# Side-chain replacements in a minibinder against a chromate resistance exported protein

The site examined here, on a chromate resistance exported protein from Actinomycetes, mixed apolar side chains with charged and polar ones across a surface of strands and loops. A binder had to cover the former without stranding the latter, since burying a charge or hydrogen-bonding group without a partner costs energy. The starting design was a 90-residue minibinder that approached the site with two helices.

Target sequence: MTTVVKRANTELVAVAWLRSLDGIEPGQVATTLPSKTADWAENGFLQVTPGIGGSMQLHYALREPVVQVEAYAARLDSGKPPWNVAASLMEAVVAGTYDEANLQRTLTLPGAFPAARVLTAHFVSEPRRMPDDVASYARYVADLALHWISLEGAS

Starting binder sequence: GFSPEQQEIIKEMEEVEEELFEQFKDRFDEVWERVLEAVDEDLKSKDGGVKKEQRKRVRELMREYMKIKRPFMKGVRKIERKYKRRLREA

Predicted structure:
């Protein structure tokens, strides 16, 4: 009898895919914004959270989720939020969704999860500014739709 | 639970949704098999040109998949609105 989870969850796959993109360092992507603002303020950070919606699944092997992607940056010395830093990070994600040759790279996942592949990625709507309660924070938000598969059936 | 009348309405909805899915199933399966073949060819190849061509093929196939899925989902939503109304009235 086996109860091992065969497939990674969508957030793990989305984080791995975002970490693989040009212009994004792996340490800049996770599901939780680090509590120490200094760890991400200057260069920006992408937070991945569950999205609302997604498509009805017609094939068990094909996942069709939506995730929310938030690009953060901040000025520690006050002043205007560094919108250009947050926007540039989100623009790297946009570029990744159009990078036909590299979009579908094989994603190594942590633990015992099989590798994954994102087949398509697209924004449900244009990324938007979303001011934060902390006035020095710059924040862009978008919903990203993915079609992804697990490669567990391939050697 | 549901009354006998409500149970019959749910059963009818499930039958109608199954009939709709059967109209699309072969097309979904055909596209899906071609996607898996293209992914497999990409994974096996060491030639960047072959990988690029197979990834382009996958994108084209996923567009075809969505062309099939869109009218299917429109039909599903229409069925569900009709039967949700009938359940409230029963």
């Amino acid at each position: 009898m086996t109860t091992v989870v065969k497939r990674a969850n969508t957030e793990l796959v989305a984080v791995a895919w975002l970490r693989s993109l040009d212009g994004i360092e792996p340490g800049q992507v996770a599901t939780t914004l680090p509590s120490k603002t200094a760890d991400w303020a200057e260069n920006g950070f992408l937070q991945v959270t569950p999205g609302i919606g997604g498509s009805m699944q017609l094939h068990y092997a094909l996942r069709e989720p939506v995730v929310q992607v938030e690009a953060y940056a901040a000025r520690l010395d006050s002043g205007k939020p560094p919108w250009n830093v947050a926007a540039s990070l989100m623009e790297a994600v946009v570029a990744g969704t159009y990078d036909e040759a590299n979009l579908q790279r094989t994603l190594t996942l942590p633990g015992a999860f099989p590798a994954a592949r994102v087949l398509t990625a697209h924004f449900v709507s244009e990324p938007r500014r979303m001011p934060d309660d902390v006035a020095s924070y710059a924040r862009y938000v978008a919903d990203l739709a993915l079609h992804w598969i697990s490669l567990e059936g391939a050697s | 639970g549901f009354s006998p009348e409500q149970q019959e309405i749910i059963k009818e909805m499930e039958e109608v949704e199954e009939e709709l899915f059967e109209q699309f199933k072969d097309r979904f399966d055909e596209v899906w098999e071609r996607v898996l073949e293209a992914v497999d060819e990409d994974l096996k190849s060491k030639d960047g040109g072959v990988k690029k061509e197979q990834r382009k093929r996958v994108r084209e196939l996923m567009r075809e998949y969505m062309k099939i899925k869109r009218p299917f989902m429109k039909g599903v939503r229409k069925i569900e609105r009709k039967y949700k109304r009938r359940l409230r009235e029963a």

All structures and outcomes below came from computed predictions of the interface, and no affinity was measured. Each mutant was made from, and compared with, the best design up to that point, called the working design. Replacements always refer to binder residues.

## 1. K56L/K69R

Both replacements lay in helix 2. Binder K56 had no steady target contact, while K69 rested against target L58 and formed a salt bridge with target E64. The mutant was predicted to bind more weakly and was dropped.

The new leucine met target E100. The arginine preserved the lysine's contacts and added a hydrogen bond to target S55. Placing an apolar group beside a carboxylate may have been costly, but the two replacements could not be judged separately.

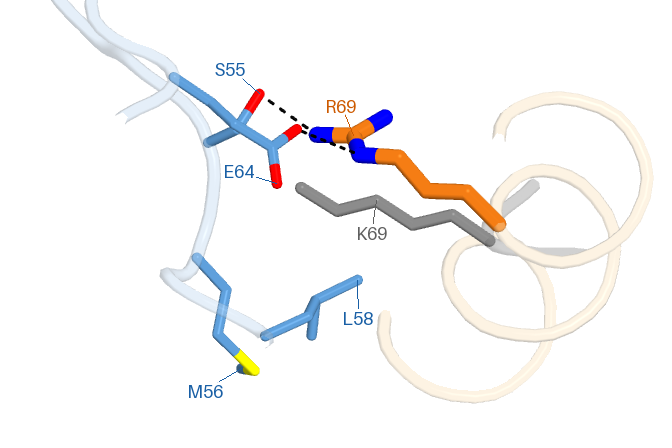
K69R near target S55, M56, L58 and E64, with the old side chain in gray, the new one in orange and target residues in blue. In every panel, a dashed line is a polar contact in that particular model; some don't hold up in repeat predictions, and the text doesn't count them.

## 2. Y65W/M66E

In helix 2, binder Y65 lay against target L62 and E64 and hydrogen-bonded to the latter, while M66 only grazed target H147. The pair was predicted to boost binding, and it entered the working design.

The tryptophan retained the tyrosine's contacts and extended to target L58 and H59. The glutamate hydrogen-bonded to target H147, although it also brought a like charge near target E64. Wider coverage by the indole ring, the new hydrogen bond, or both could have accounted for the gain.

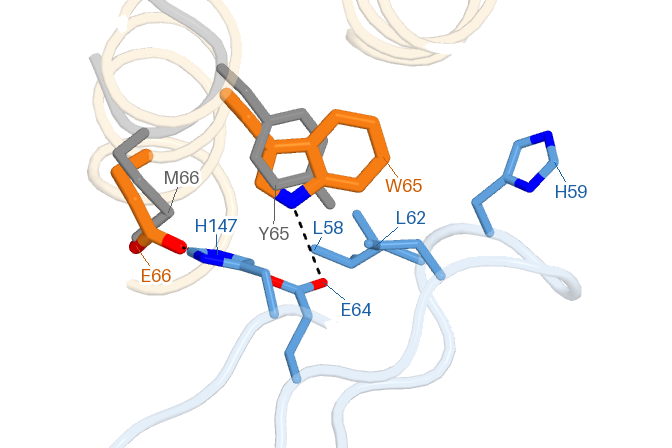
Y65W/M66E with target L58, H59, L62, E64 and H147.

## 3. V35A/V58Y

Binder V35, in helix 1, brushed target L119, and V58, in helix 2, sat against target Q104 and L119. By the model, this mutant was far less likely to bind, and it was discarded.

It could not be placed reliably on the target, so no new contacts could be read. Tyrosine may have been too bulky for the valine's space, though the smaller alanine may also have weakened the packing.

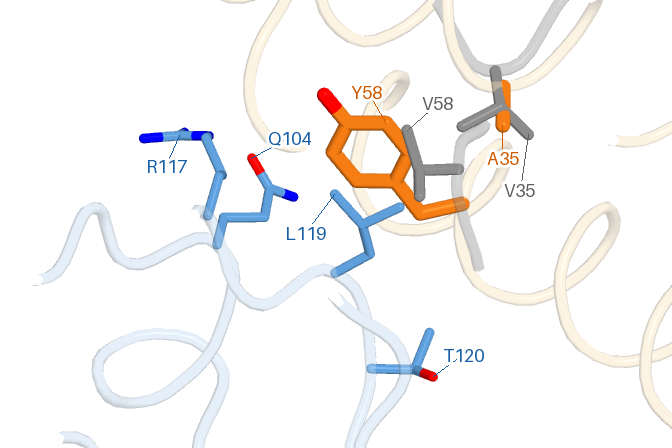
V58Y and V35A with target Q104, R117, L119 and T120.

## 4. D42G

Binder D42, in helix 1, formed a salt bridge with target R117. Replacing it was predicted to diminish binding sharply, so the aspartate stayed.

Glycine hardly reached the arginine. Binder R55 also moved away from target R117, exchanging a hydrogen bond to the backbone of target A101 for one to that of E100, while binder R59 lost its own bond to that E100 backbone. Loss of the charge pair was the likeliest cause, perhaps compounded by glycine's tendency to loosen helices.

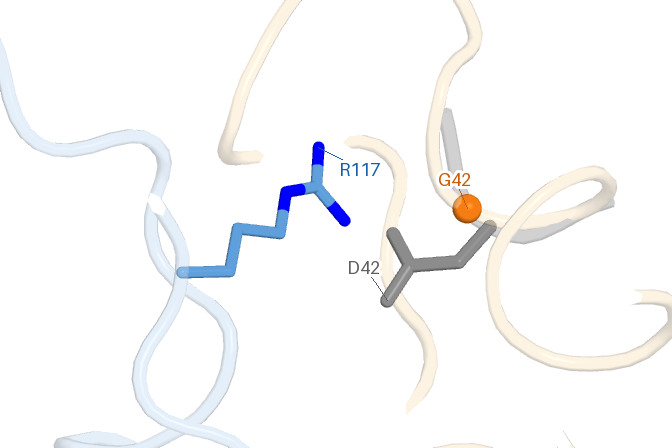
D42G beside target R117.

## 5. K69L

This replacement altered only the helix 2 lysine that lay along target L58 and paired with target E64. Much weaker binding was predicted, and the mutant was set aside.

The leucine contacted target L62 instead, and the binder settled into a different position. Binder F21 and F28 gained contact with target L62, F28 left target L58, and binder W32 lost target H59 while reaching L119. The lysine's charge and reach had probably helped hold the helices in register.

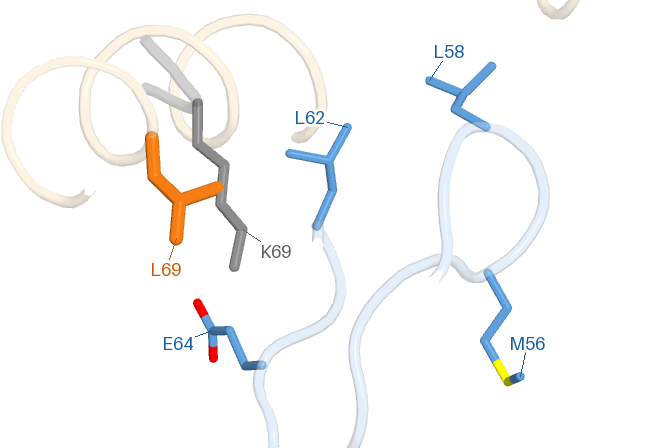
K69L with target M56, L58, L62 and E64.

## 6. L43F/R59H

Binder L43, in helix 1, touched target R117 and L151. Binder R59, in helix 2, engaged target E100 through a salt bridge and a backbone hydrogen bond. Together the replacements were predicted to be very harmful, and neither was kept.

The phenylalanine held only target L151, and the histidine met target T120 rather than E100. Binder R55 also lost its bond to the backbone of target A101. A short, mostly neutral histidine was plausibly a poor partner for the glutamate, but the phenylalanine may have shared the blame.

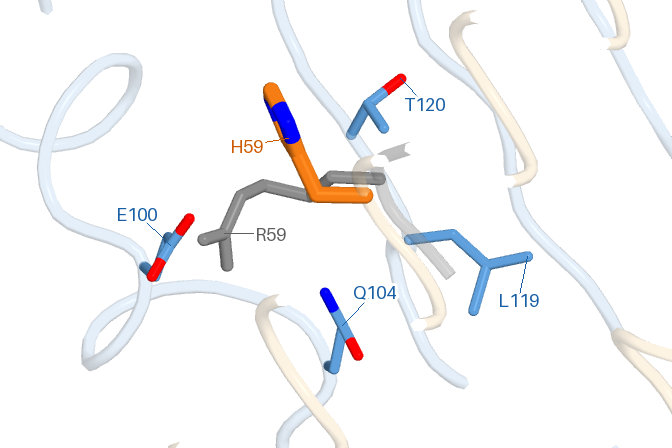
R59H with target E100, Q104, L119 and T120.

## 7. F72H

In the working design, F72 of helix 2 leaned on target L58. Its replacement was predicted to be harmless but brought no advantage, so the phenylalanine remained.

The more polar histidine made only a glancing contact with that leucine. The original contact therefore seemed to contribute little, perhaps because several other binder residues also covered target L58.

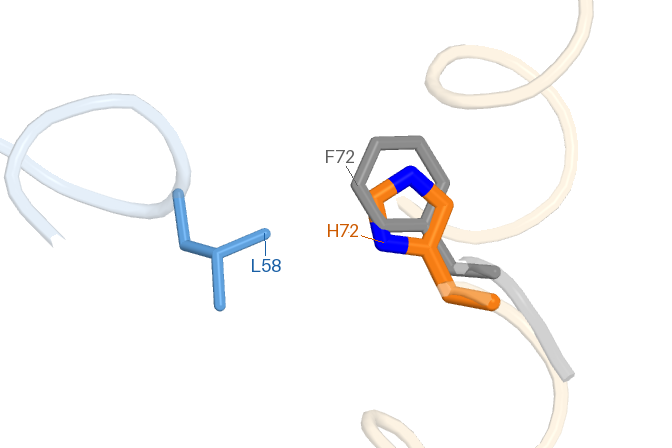
F72H beside target L58.

## 8. W32M

Binder W32, in helix 1, contacted target H59, A61, L62 and I149 and hydrogen-bonded to the histidine. The mutant was predicted to bind more tightly and became the working design.

Methionine kept only target H59 and L62, without the hydrogen bond, and binder E66 lost its close packing against target H147. These losses did not explain the improvement. Possibly a flexible chain fitted more easily than a rigid ring now that binder W65 touched the same histidine and leucine.

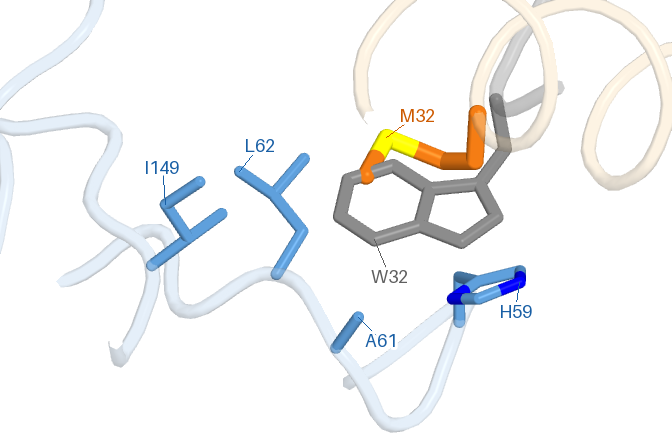
W32M with target H59, A61, L62 and I149.

## 9. R85K

Binder R85, near the end of helix 2, had no lasting contact with the target. Predicted binding was essentially unchanged, and the replacement was not adopted. The lysine likewise stayed clear of the interface and preserved the positive charge.

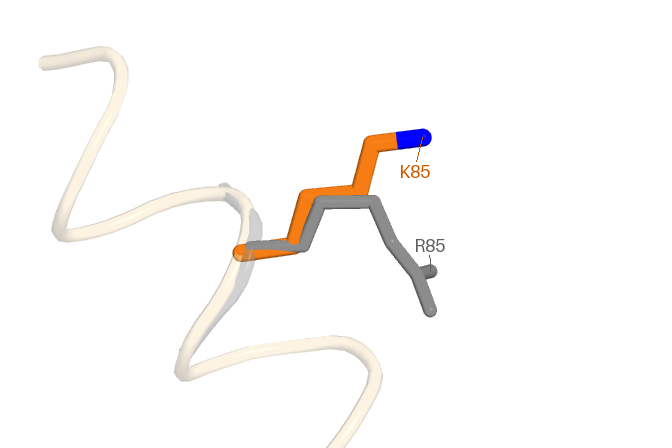
R85K, with no target residue near enough to be drawn.

## 10. F21Y

Binder F21, in helix 1, rested on target L58. By the model, the mutant was about as likely to bind as the working design, which stood.

Tyrosine maintained the contact and added a hydrogen bond to the backbone of target L58. That bond may only have repaid the cost of taking the hydroxyl group out of water.

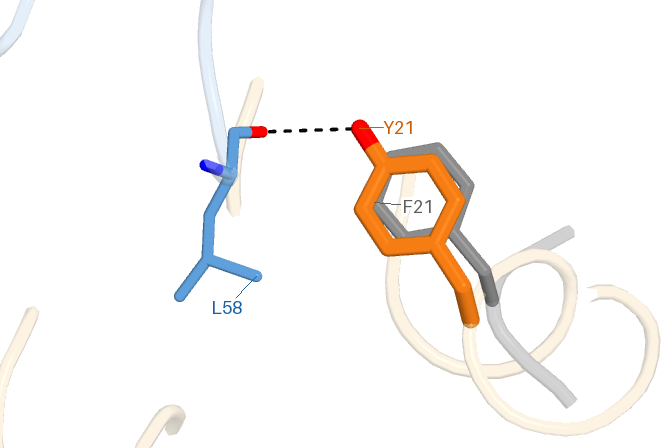
F21Y beside target L58.

## 11. F21Y/E37D

The replacement of binder F21, which touched target L58, was combined with one at E37, a helix 1 residue without a steady target contact. The combination was predicted to be neutral and was not retained.

The tyrosine again bonded to the backbone of target L58, and the aspartate remained off the interface. Shortening this acidic side chain apparently mattered little.

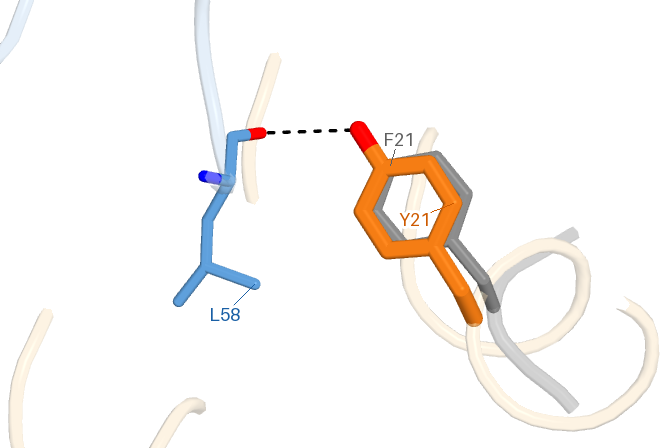
F21Y in the double mutant, next to target L58.

## 12. E30N/V50E

Neither binder E30 in helix 1 nor V50 in helix 2 touched the target consistently. The model predicted no appreciable change in binding, and the working design was left alone. Neither new side chain engaged the target, so the pair in effect moved a negative charge between positions outside the interface.

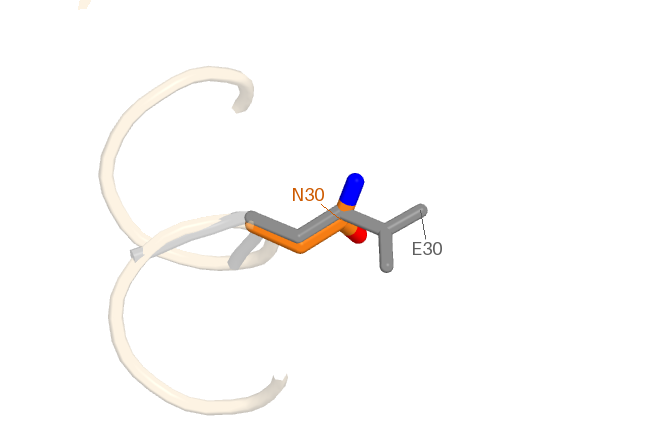
E30N, with no target residue within drawing range.

## 13. V39K/R55L

Binder V39, in helix 1, contacted target I149. Binder R55, in helix 2, lay against target Q104, bonded to it through the binder backbone, and stood near the like charge of target R117. The pair was predicted to diminish binding and was rejected.

The lysine reached target I149 and L151, while the leucine kept the Q104 interactions and met target E100. Binder M32 and E66 gained packing against target A61 and H147, respectively, but binder R59 lost its bond to the target E100 backbone. Placing a charge among apolar residues, or leucine beside a carboxylate, may have outweighed any relief of repulsion.

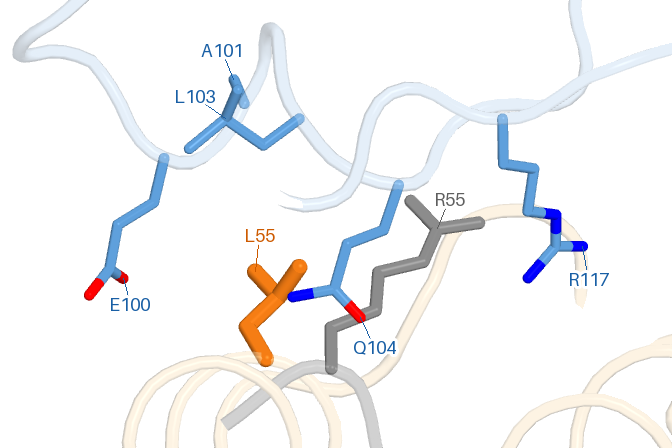
R55L with target E100, A101, L103, Q104 and R117.

## 14. K69P

Binder K69 now hydrogen-bonded to target S55, besides contacting target L58 and pairing with E64. The mutant was predicted to bind far more weakly, and the lysine was retained.

Proline made no steady target contact, and the binder was displaced, with F21 leaving target L58 and binder R59 losing its bond to the target E100 backbone. Proline probably distorted helix 2, but the similar result with leucine pointed to the missing lysine interactions as a common cause.

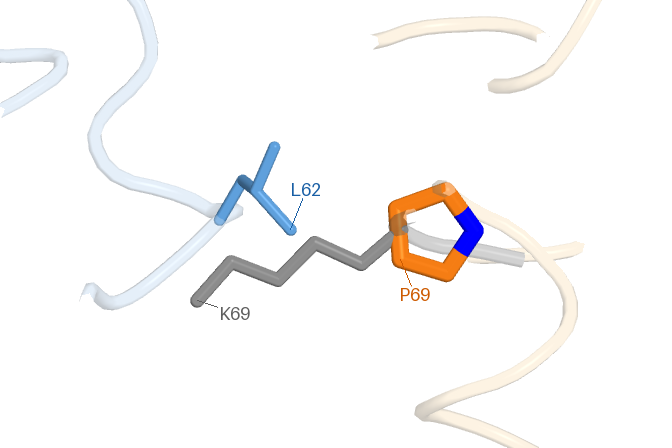
K69P near target L62, with the old binder superimposed on the new pose.

## 15. V39I

This replacement enlarged the helix 1 valine that touched target I149. It was predicted to be neither helpful nor harmful and was not carried forward.

Isoleucine reached target L119 as well as I149, and binder L43 gained contact with target R117, but binder R59 lost its bond to the target E100 backbone. These small changes may have offset one another.

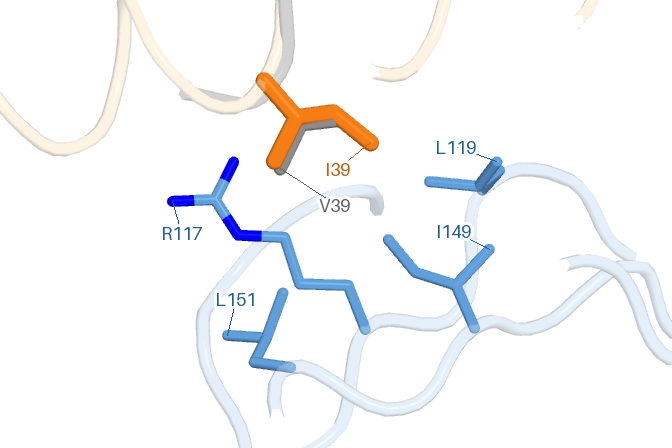
V39I with target R117, L119, I149 and L151.

## The resulting design and the site's preferences

The best design carried W32M/Y65W/M66E. It was predicted to bind much more tightly than the starting design, and its interface was modelled with confidence.

Final binder sequence: GFSPEQQEIIKEMEEVEEELFEQFKDRFDEVMERVLEAVDEDLKSKDGGVKKEQRKRVRELMREWEKIKRPFMKGVRKIERKYKRRLREA

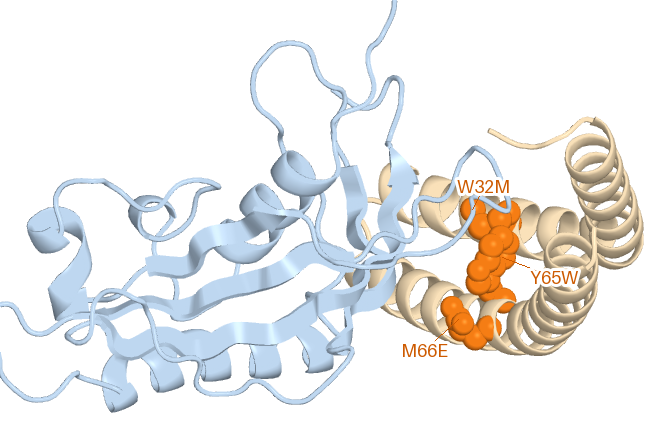
The final complex, with the target in pale blue, the binder in pale orange and side chains that differ from the start as orange spheres.

The predictions favored charged partners for the target's charges. The clearest cases were binder D42 against target R117 and binder K69 against target E64. Binder R59 against target E100 appeared similar, though it was replaced only within a pair.

Around target L58, H59 and L62, the model preferred methionine to tryptophan at binder position 32. It also favored tryptophan at 65 together with a glutamate at 66 that bonded to target H147. Binder V39, L43, V58 and M62 supplied apolar cover for target L119, I149 and L151, although M62 was never varied. Binder position 39 accepted valine or isoleucine, 21 phenylalanine or tyrosine, and 72 phenylalanine or histidine.

The predictions argued most firmly against glycine at binder position 42 and leucine or proline at 69. Evidence from pairs also suggested avoiding a bulky ring at 58, a positive charge at 39 and leucine beside target E100. Changes away from the interface offered no predicted benefit, and additional contacts alone did not ensure one.